The target is a metal-dependent transcriptional regulator from Coriobacteriia: MRDEADAGRGLRNRATTKSSEDYVEAILVIRRERGHCRNIDIAERLGFSKATVSKALASLAAEGLVEVAERDVRLTEEGERAATATLERHRFFERPLVESGVDARTASAEACRMKHCQADELVAALFRLPKVQLRRLLMHTVVRLPVREIARREGCSERAVKYSLARARRRMRALLTDGD

Our starting design is a minibinder of 66 residues: MTEREFVEQMKRELFALADKAAELRLQGGGDAPLNEAQKDEMIRAIDRLLESRDRALERLREAAAQ

Modelled complex:
């Protein structure tokens, strides 16, 4: 949890903290969904008070990541770059969980935790997968290739691709149980 | 090479790959589907990452044997 005490360290030398990433990501998603973004929309999405959001937005504006005008919050070019990168990282962790049957709310919460703090165990596990399985996972989750296209490009069956993805997903779900 | 160094390197490279995908999608107006050239570029980046992973695993294995 972030609060006023963190603000006192000589102009927030952590301007690119995970909280900044959460804000710009939220703004990006809200704007893509609605075409505009108000402080209250951010507050509701992130579960913060409007006062907390207003203070954060002022800091983000000072950092050149957002512009706040006439009850509309916009991302600068740099803010959009940061938000898009953060969202892509979030989706990398989230999508396999949803595809494995984890409910969307839980998958999103776990993806948020993994992208900020706990990717180490996942990375250790995934990067020890057989090369072909890891390749298929990255093609599917990062490039967003459908199973059919991966199979075509690799000259293998769709079943083989699905099996590879299932093994990777199983490893990711195991980390939710704090078993690894 | 230590386990910690392996994980940190792979994490850096994974996030760089995700950031590259995000940058390419921005060129198409945000969350746009990648075109064929962009897909090929991403697959080449994946293959470079996998080569880097294989070398890192070799170094990790060699360190563990000593």

The site is mostly helical. The target presents a hydrophobic surface that includes F92, F127, L138 and V142, bordered by charged residues such as E88, R89, D120, R135 and R153. The binder lays two helices, joined by a loop, across it. Every structure and outcome here is computed, and none has been checked by experiment. We build each mutant on the best design so far, which we call the baseline.

## D47E and L49I

We begin on the binder's second helix, where D47 forms a salt bridge with target R135 and L49 rests on target F127. With D47E and L49I, predicted binding is about the same. The isoleucine still reaches F127, while the longer glutamate only grazes R135, so that bridge looks dispensable. We keep the starting design.

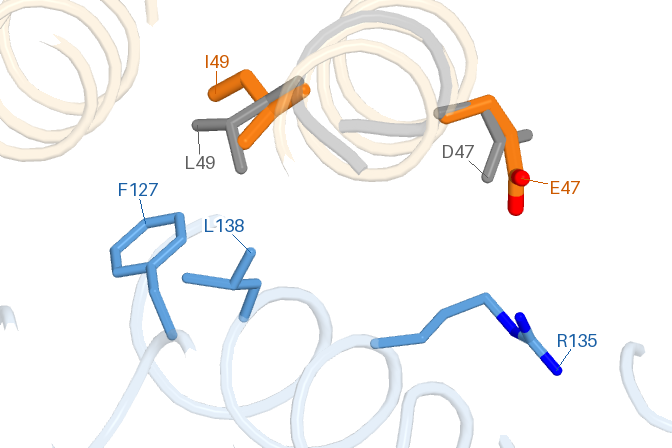
L49I and D47E beside target F127, R135 and L138, with old side chains gray, new ones orange and target residues blue. In every panel, a dashed line is a polar contact in that particular model; only those that persist from model to model count as bonds in the text.

## E36S and D47N

Binder E36 pairs with target R153 but also lies near the acidic E149. We combine E36S with D47N, which neutralizes the partner of target R135. This mutant ties with the baseline in silico and is set aside. Both salt bridges are gone, which suggests they add little, although relief from E149 could offset a loss.

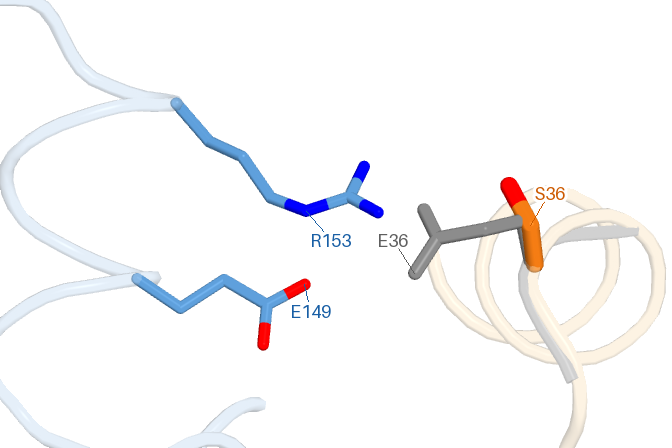
E36S with target E149 and R153.

## D31E and D54K

In the binder's loop, D31 bridges to target R91 and R144, while on the second helix D54 pairs with target K131. D31E lengthens one acid, and D54K reverses the other's charge. Predicted binding hardly moves, and the baseline stays. E31 additionally reaches target R32, whereas K54 has no lasting contact. A gain and a loss may cancel, or both may be small.

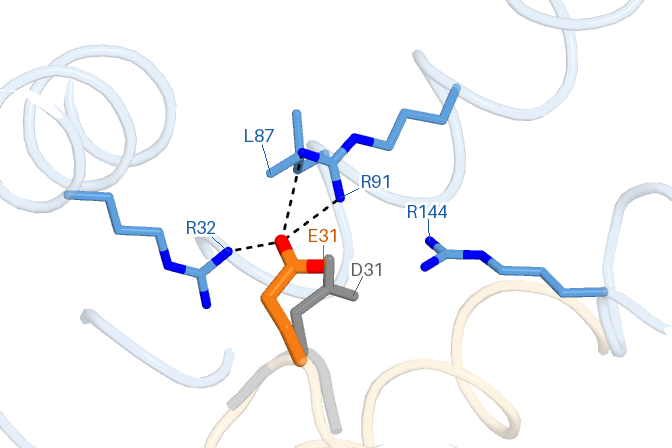
D31E among target R32, L87, R91 and R144.

## F15Y and L57Q

F15Y adds a hydroxyl to a first-helix ring lying against target R89 and F93. L57Q changes a residue that just brushes target F127 and R128. The result is level with the baseline in silico, so neither is kept. Y15 retains the ring's contacts and hydrogen-bonds to the backbone of target K115, a bond that may merely repay the cost of shedding water.

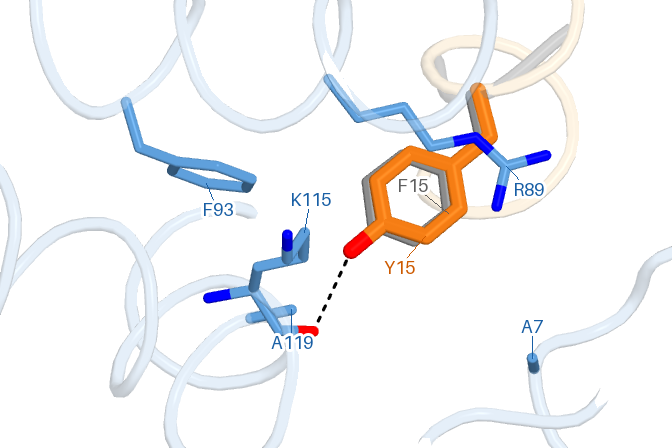
F15Y near target R89, F93 and K115.

## F6V, L17W and K39F

Binder F6 leans on target F127 and R128, and L17 on target L138 and V142. Binder K39 lies along target V143 and L145 and pairs with E149. When we make F6V, L17W and K39F together, predicted binding is far weaker, and we discard them.

V6 loses touch with the target, F39 cannot keep the salt bridge, and the binder's unchanged L14 comes away from target F92 and F127. Perhaps the bulky W17, still on L138 and V142, props the helix away, but we cannot single out one replacement.

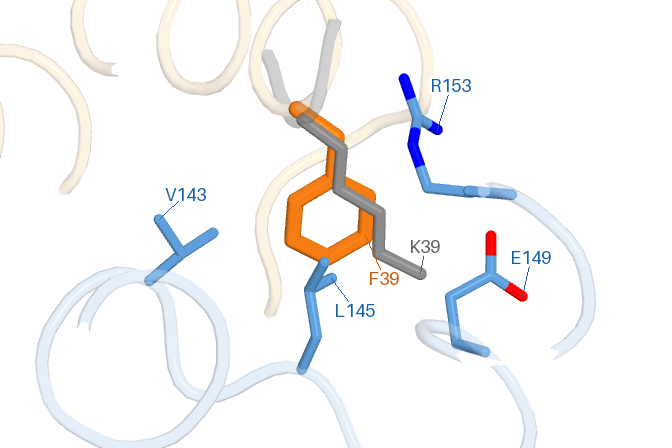
K39F with target V143, L145, E149 and R153.

## F6Y, L17I and D31W

F6Y and L17I revisit those first-helix contacts, while D31W removes the loop acid that engages target R91 and R144. In silico we see no real difference, and the baseline holds. Y6 hydrogen-bonds to the backbone of target F127, I17 keeps target V142, and W31 settles against target R32 and L87. The loop's salt bridges appear replaceable, at least in this combination.

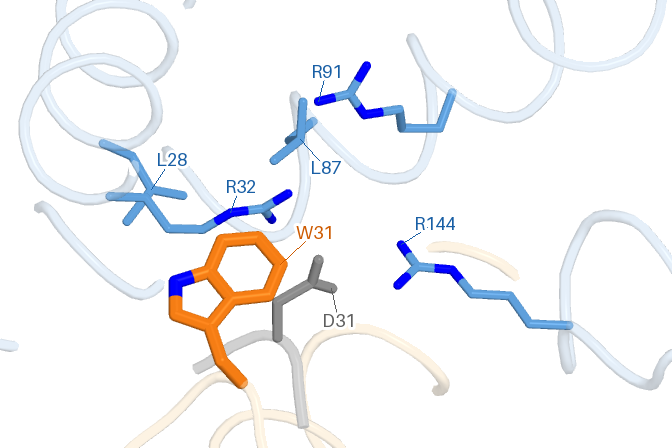
D31W near target R32, L87, R91 and R144.

## F6A and D47W

What happens if F6A strips away the ring that meets target F127 and R128, while D47W replaces the acid facing target R135? Predicted binding stays roughly where it was, and we carry neither forward. A6 makes no stable contact, and W47 scarcely meets R135. Target F127 trades binder L14 and L49 for A56 and L57, so a shifted pose may compensate for the missing ring.

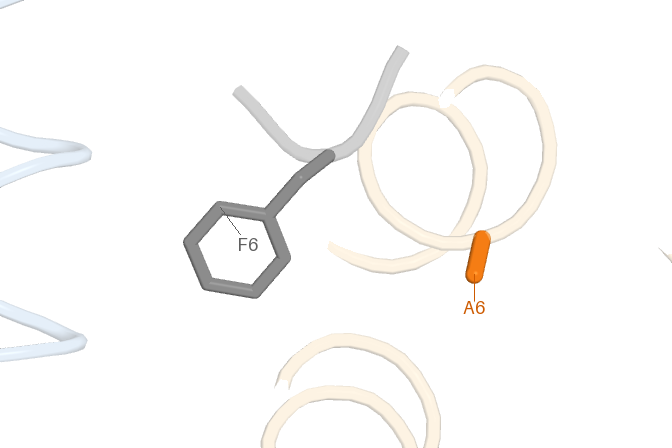
F6A, with the old binder laid onto the new pose and no target residue close enough to draw.

## V7A and L14Y

Binder V7 touches target D120, V123 and A124, and L14 sits against target F92 and F127. V7A shrinks the first, and L14Y enlarges the second. The mutant roughly matches the baseline in silico and does not replace it. The alanine retains only D120, while the tyrosine still meets both rings. Several neighboring contacts disappear, so the contacts alone don't explain the tie.

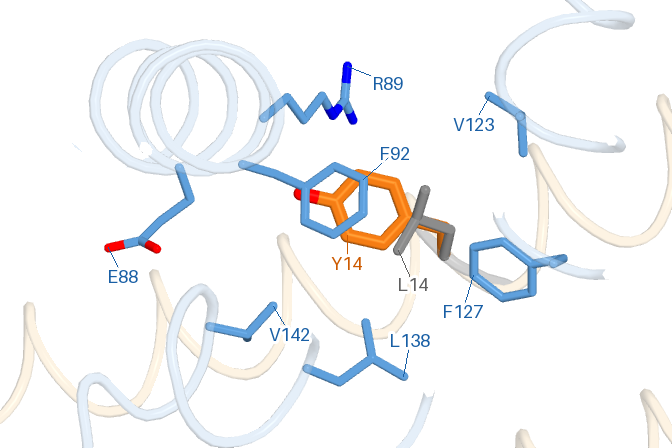
L14Y among target F92, V123, F127 and L138.

## F15D and D19R

Now we look at target R89, which lies against binder F15 and forms a salt bridge with binder D19. F15D swaps the ring, which also touches target F93, for an acid, and D19R reverses a charge. This mutant outperforms the baseline in silico, and we carry both replacements forward.

D15 takes over the bridge to R89, and R19 rests on target A85. An acid may suit the arginine better than a ring does, but the two replacements arrive together, so neither can claim the credit.

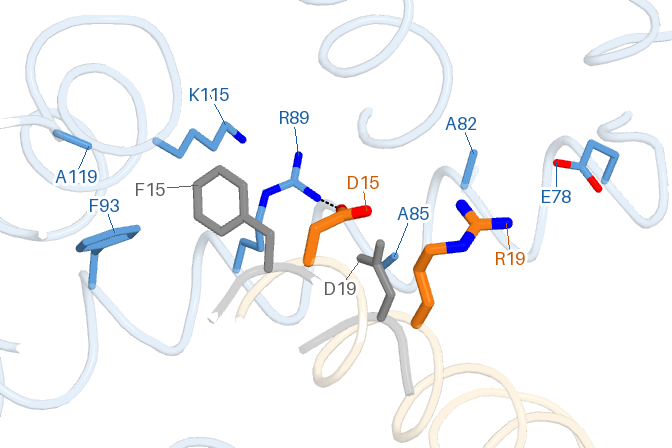
F15D and D19R with target A85, R89 and F93.

## K39Q and R53Y

Binder R53 lies on target F127 and hydrogen-bonds to the target backbone at F127 and L129. We try R53Y along with K39Q, which removes the charge paired with target E149. Predicted binding is weaker, so the baseline stands. Y53 keeps the bond to F127 but loses L129, and Q39 exchanges its salt bridge for a hydrogen bond to target R153. Either loss could be responsible.

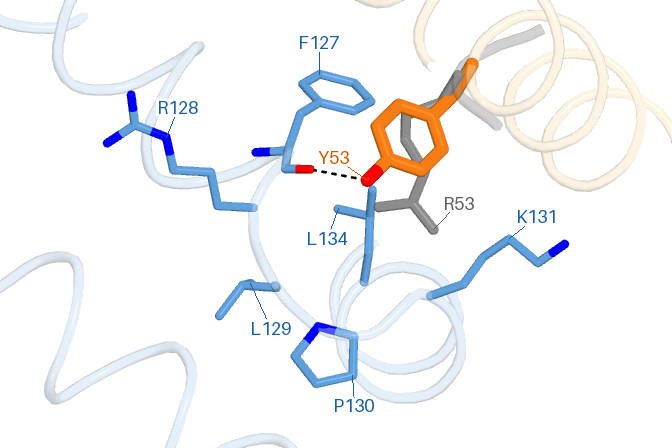
R53Y beside target F127, L129 and K131.

## E3Y, D31K and D40W

These binder acids all face target arginines: E3 pairs with R128, D31 with R91 and R144, and D40 with R153. After E3Y, D31K and D40W, predicted binding is essentially unchanged, and we retain the baseline. Y3 now touches target A124, W40 lies against R153, and K31 finds no regular partner. New packing may make up for the bridges, or they may have been worth little in water.

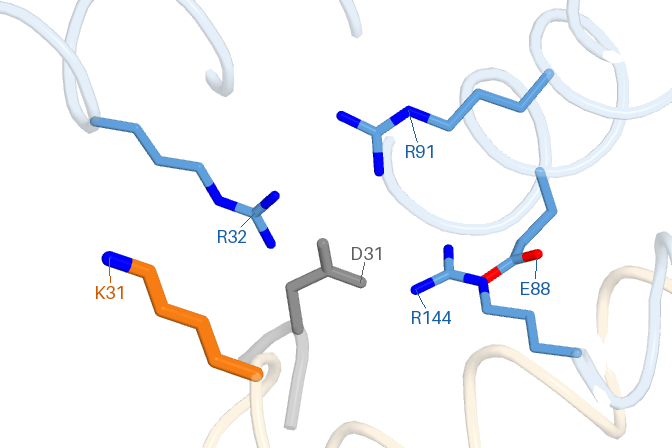
D31K with target R32, E88, R91 and R144.

## E3D and R53W

E3D shortens the acid that reaches target R128, and R53W puts an indole where arginine grips the target backbone. The mutant underperforms in silico and is dropped. D3 falls out of contact. W53 fits against target F127, K131 and L134 but makes no backbone hydrogen bonds. Since we have just lost the E3 bridge without evident harm, position 53 is the likelier cause.

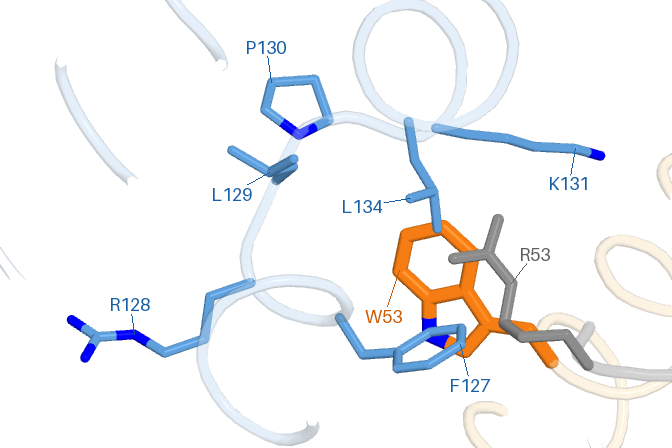
R53W near target F127, L129, K131 and L134.

## L34R, E51L and R53F

Binder L34, in the loop, only skims target V143, as E51 does target K131. We make L34R and E51L, plus R53F at the backbone-binding arginine. Here predicted binding is much weaker, and we keep the baseline.

Neither R34 nor L51 holds a contact. F53 touches target F127 without hydrogen bonds, and binder E3 and F6 lose target R128. Each mutant with an aromatic at 53 has fared poorly, which points to arginine's backbone bonds, though none changes that position alone.

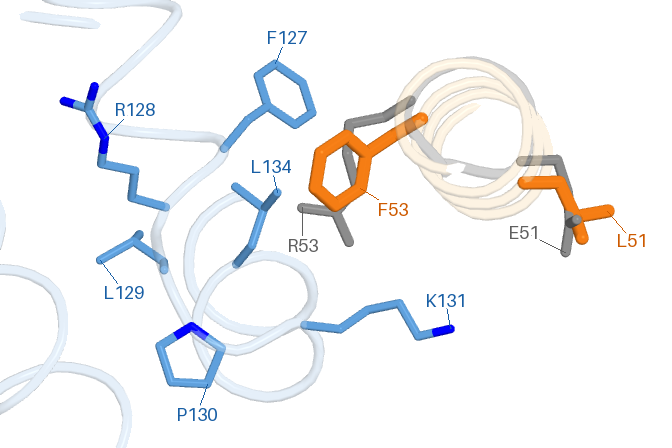
R53F and E51L with target F127, R128, L129 and K131.

## D15E, L26M and L49Q

Binder D15 pairs with target R89, L26 lies against target E80 and R81, and L49 meets target F127. With D15E, L26M and L49Q, we get a draw in silico, leaving the baseline in place. E15 and M26 keep the same partners, which may explain their tolerance. Q49 lets go of F127, suggesting that this contact is secondary.

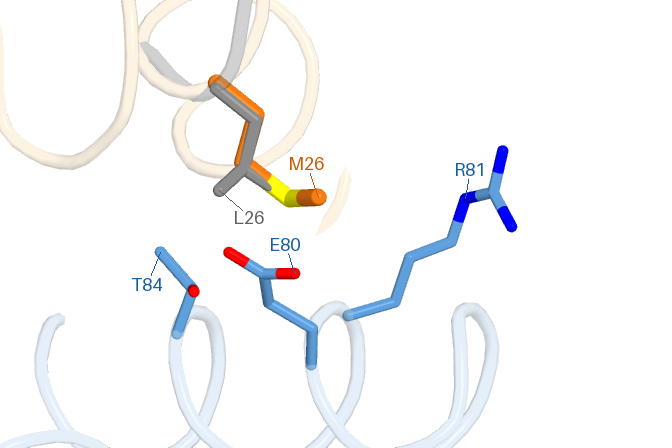
L26M beside target E80, R81 and T84.

## M10R, A18L and R19D

In the baseline, binder M10 touches target F127, while A18 and R19 both sit on target A85. We make M10R and A18L, and restore the original acid with R19D. Predicted binding is stronger, and this mutant becomes the baseline.

L18 reaches target E88, R89, F92 and V142, D19 bridges to R89 again, and R10 stays on F127. Binder L14 and L17 also regain target F127 and L138, respectively. Leucine plausibly fills space that alanine left empty, although the gain belongs to the three replacements together.

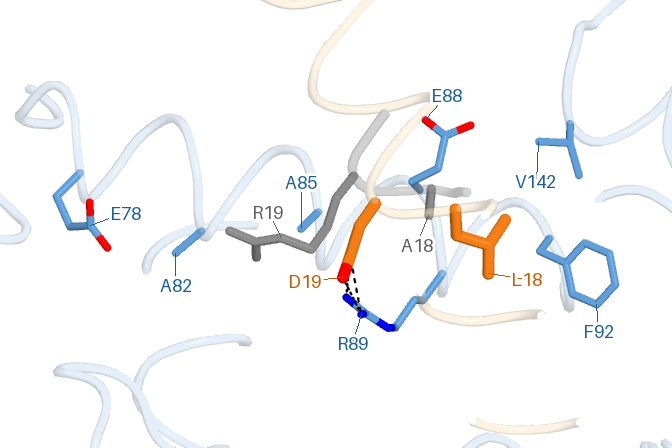
A18L and R19D with target A85, E88, R89, F92 and V142.

That brings us to the best design overall: MTEREFVEQRKRELDALLDKAAELRLQGGGDAPLNEAQKDEMIRAIDRLLESRDRALERLREAAAQ

It differs from the start by M10R, F15D and A18L. Its predicted binding is far stronger than the starting design's, and its interface is modelled with confidence.

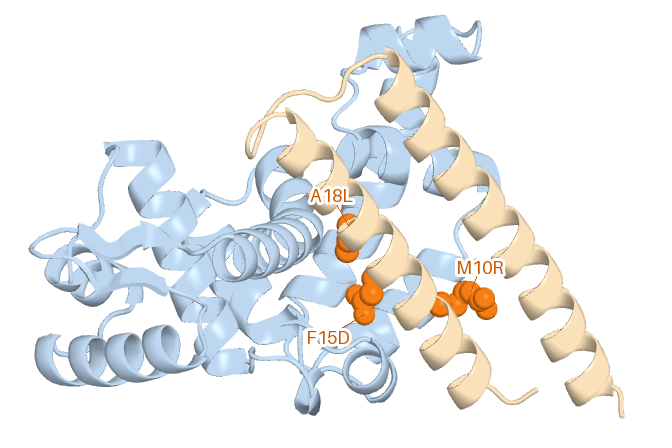
The whole final complex, with the target pale blue, the binder pale orange, and the M10R, F15D and A18L side chains as orange spheres.

So what does this target want from a binder? The predictions favor a hydrophobic core, with leucines at binder positions 14, 17 and 18 covering target F92, F127, L138 and V142. They favor an acid within reach of target R89. The best design has aspartates at both 15 and 19, though only D19 makes the bridge there. They also favor arginine at binder position 53, where it can donate hydrogen bonds to the target backbone at F127 and L129.

The salt bridges from binder positions 3, 31, 36, 40, 47 and 54 appear more negotiable, as does the ring at 6. What the predictions advise us to avoid is an aromatic at 53, along with the combination of F6V, L17W and K39F, which loosens the modelled core.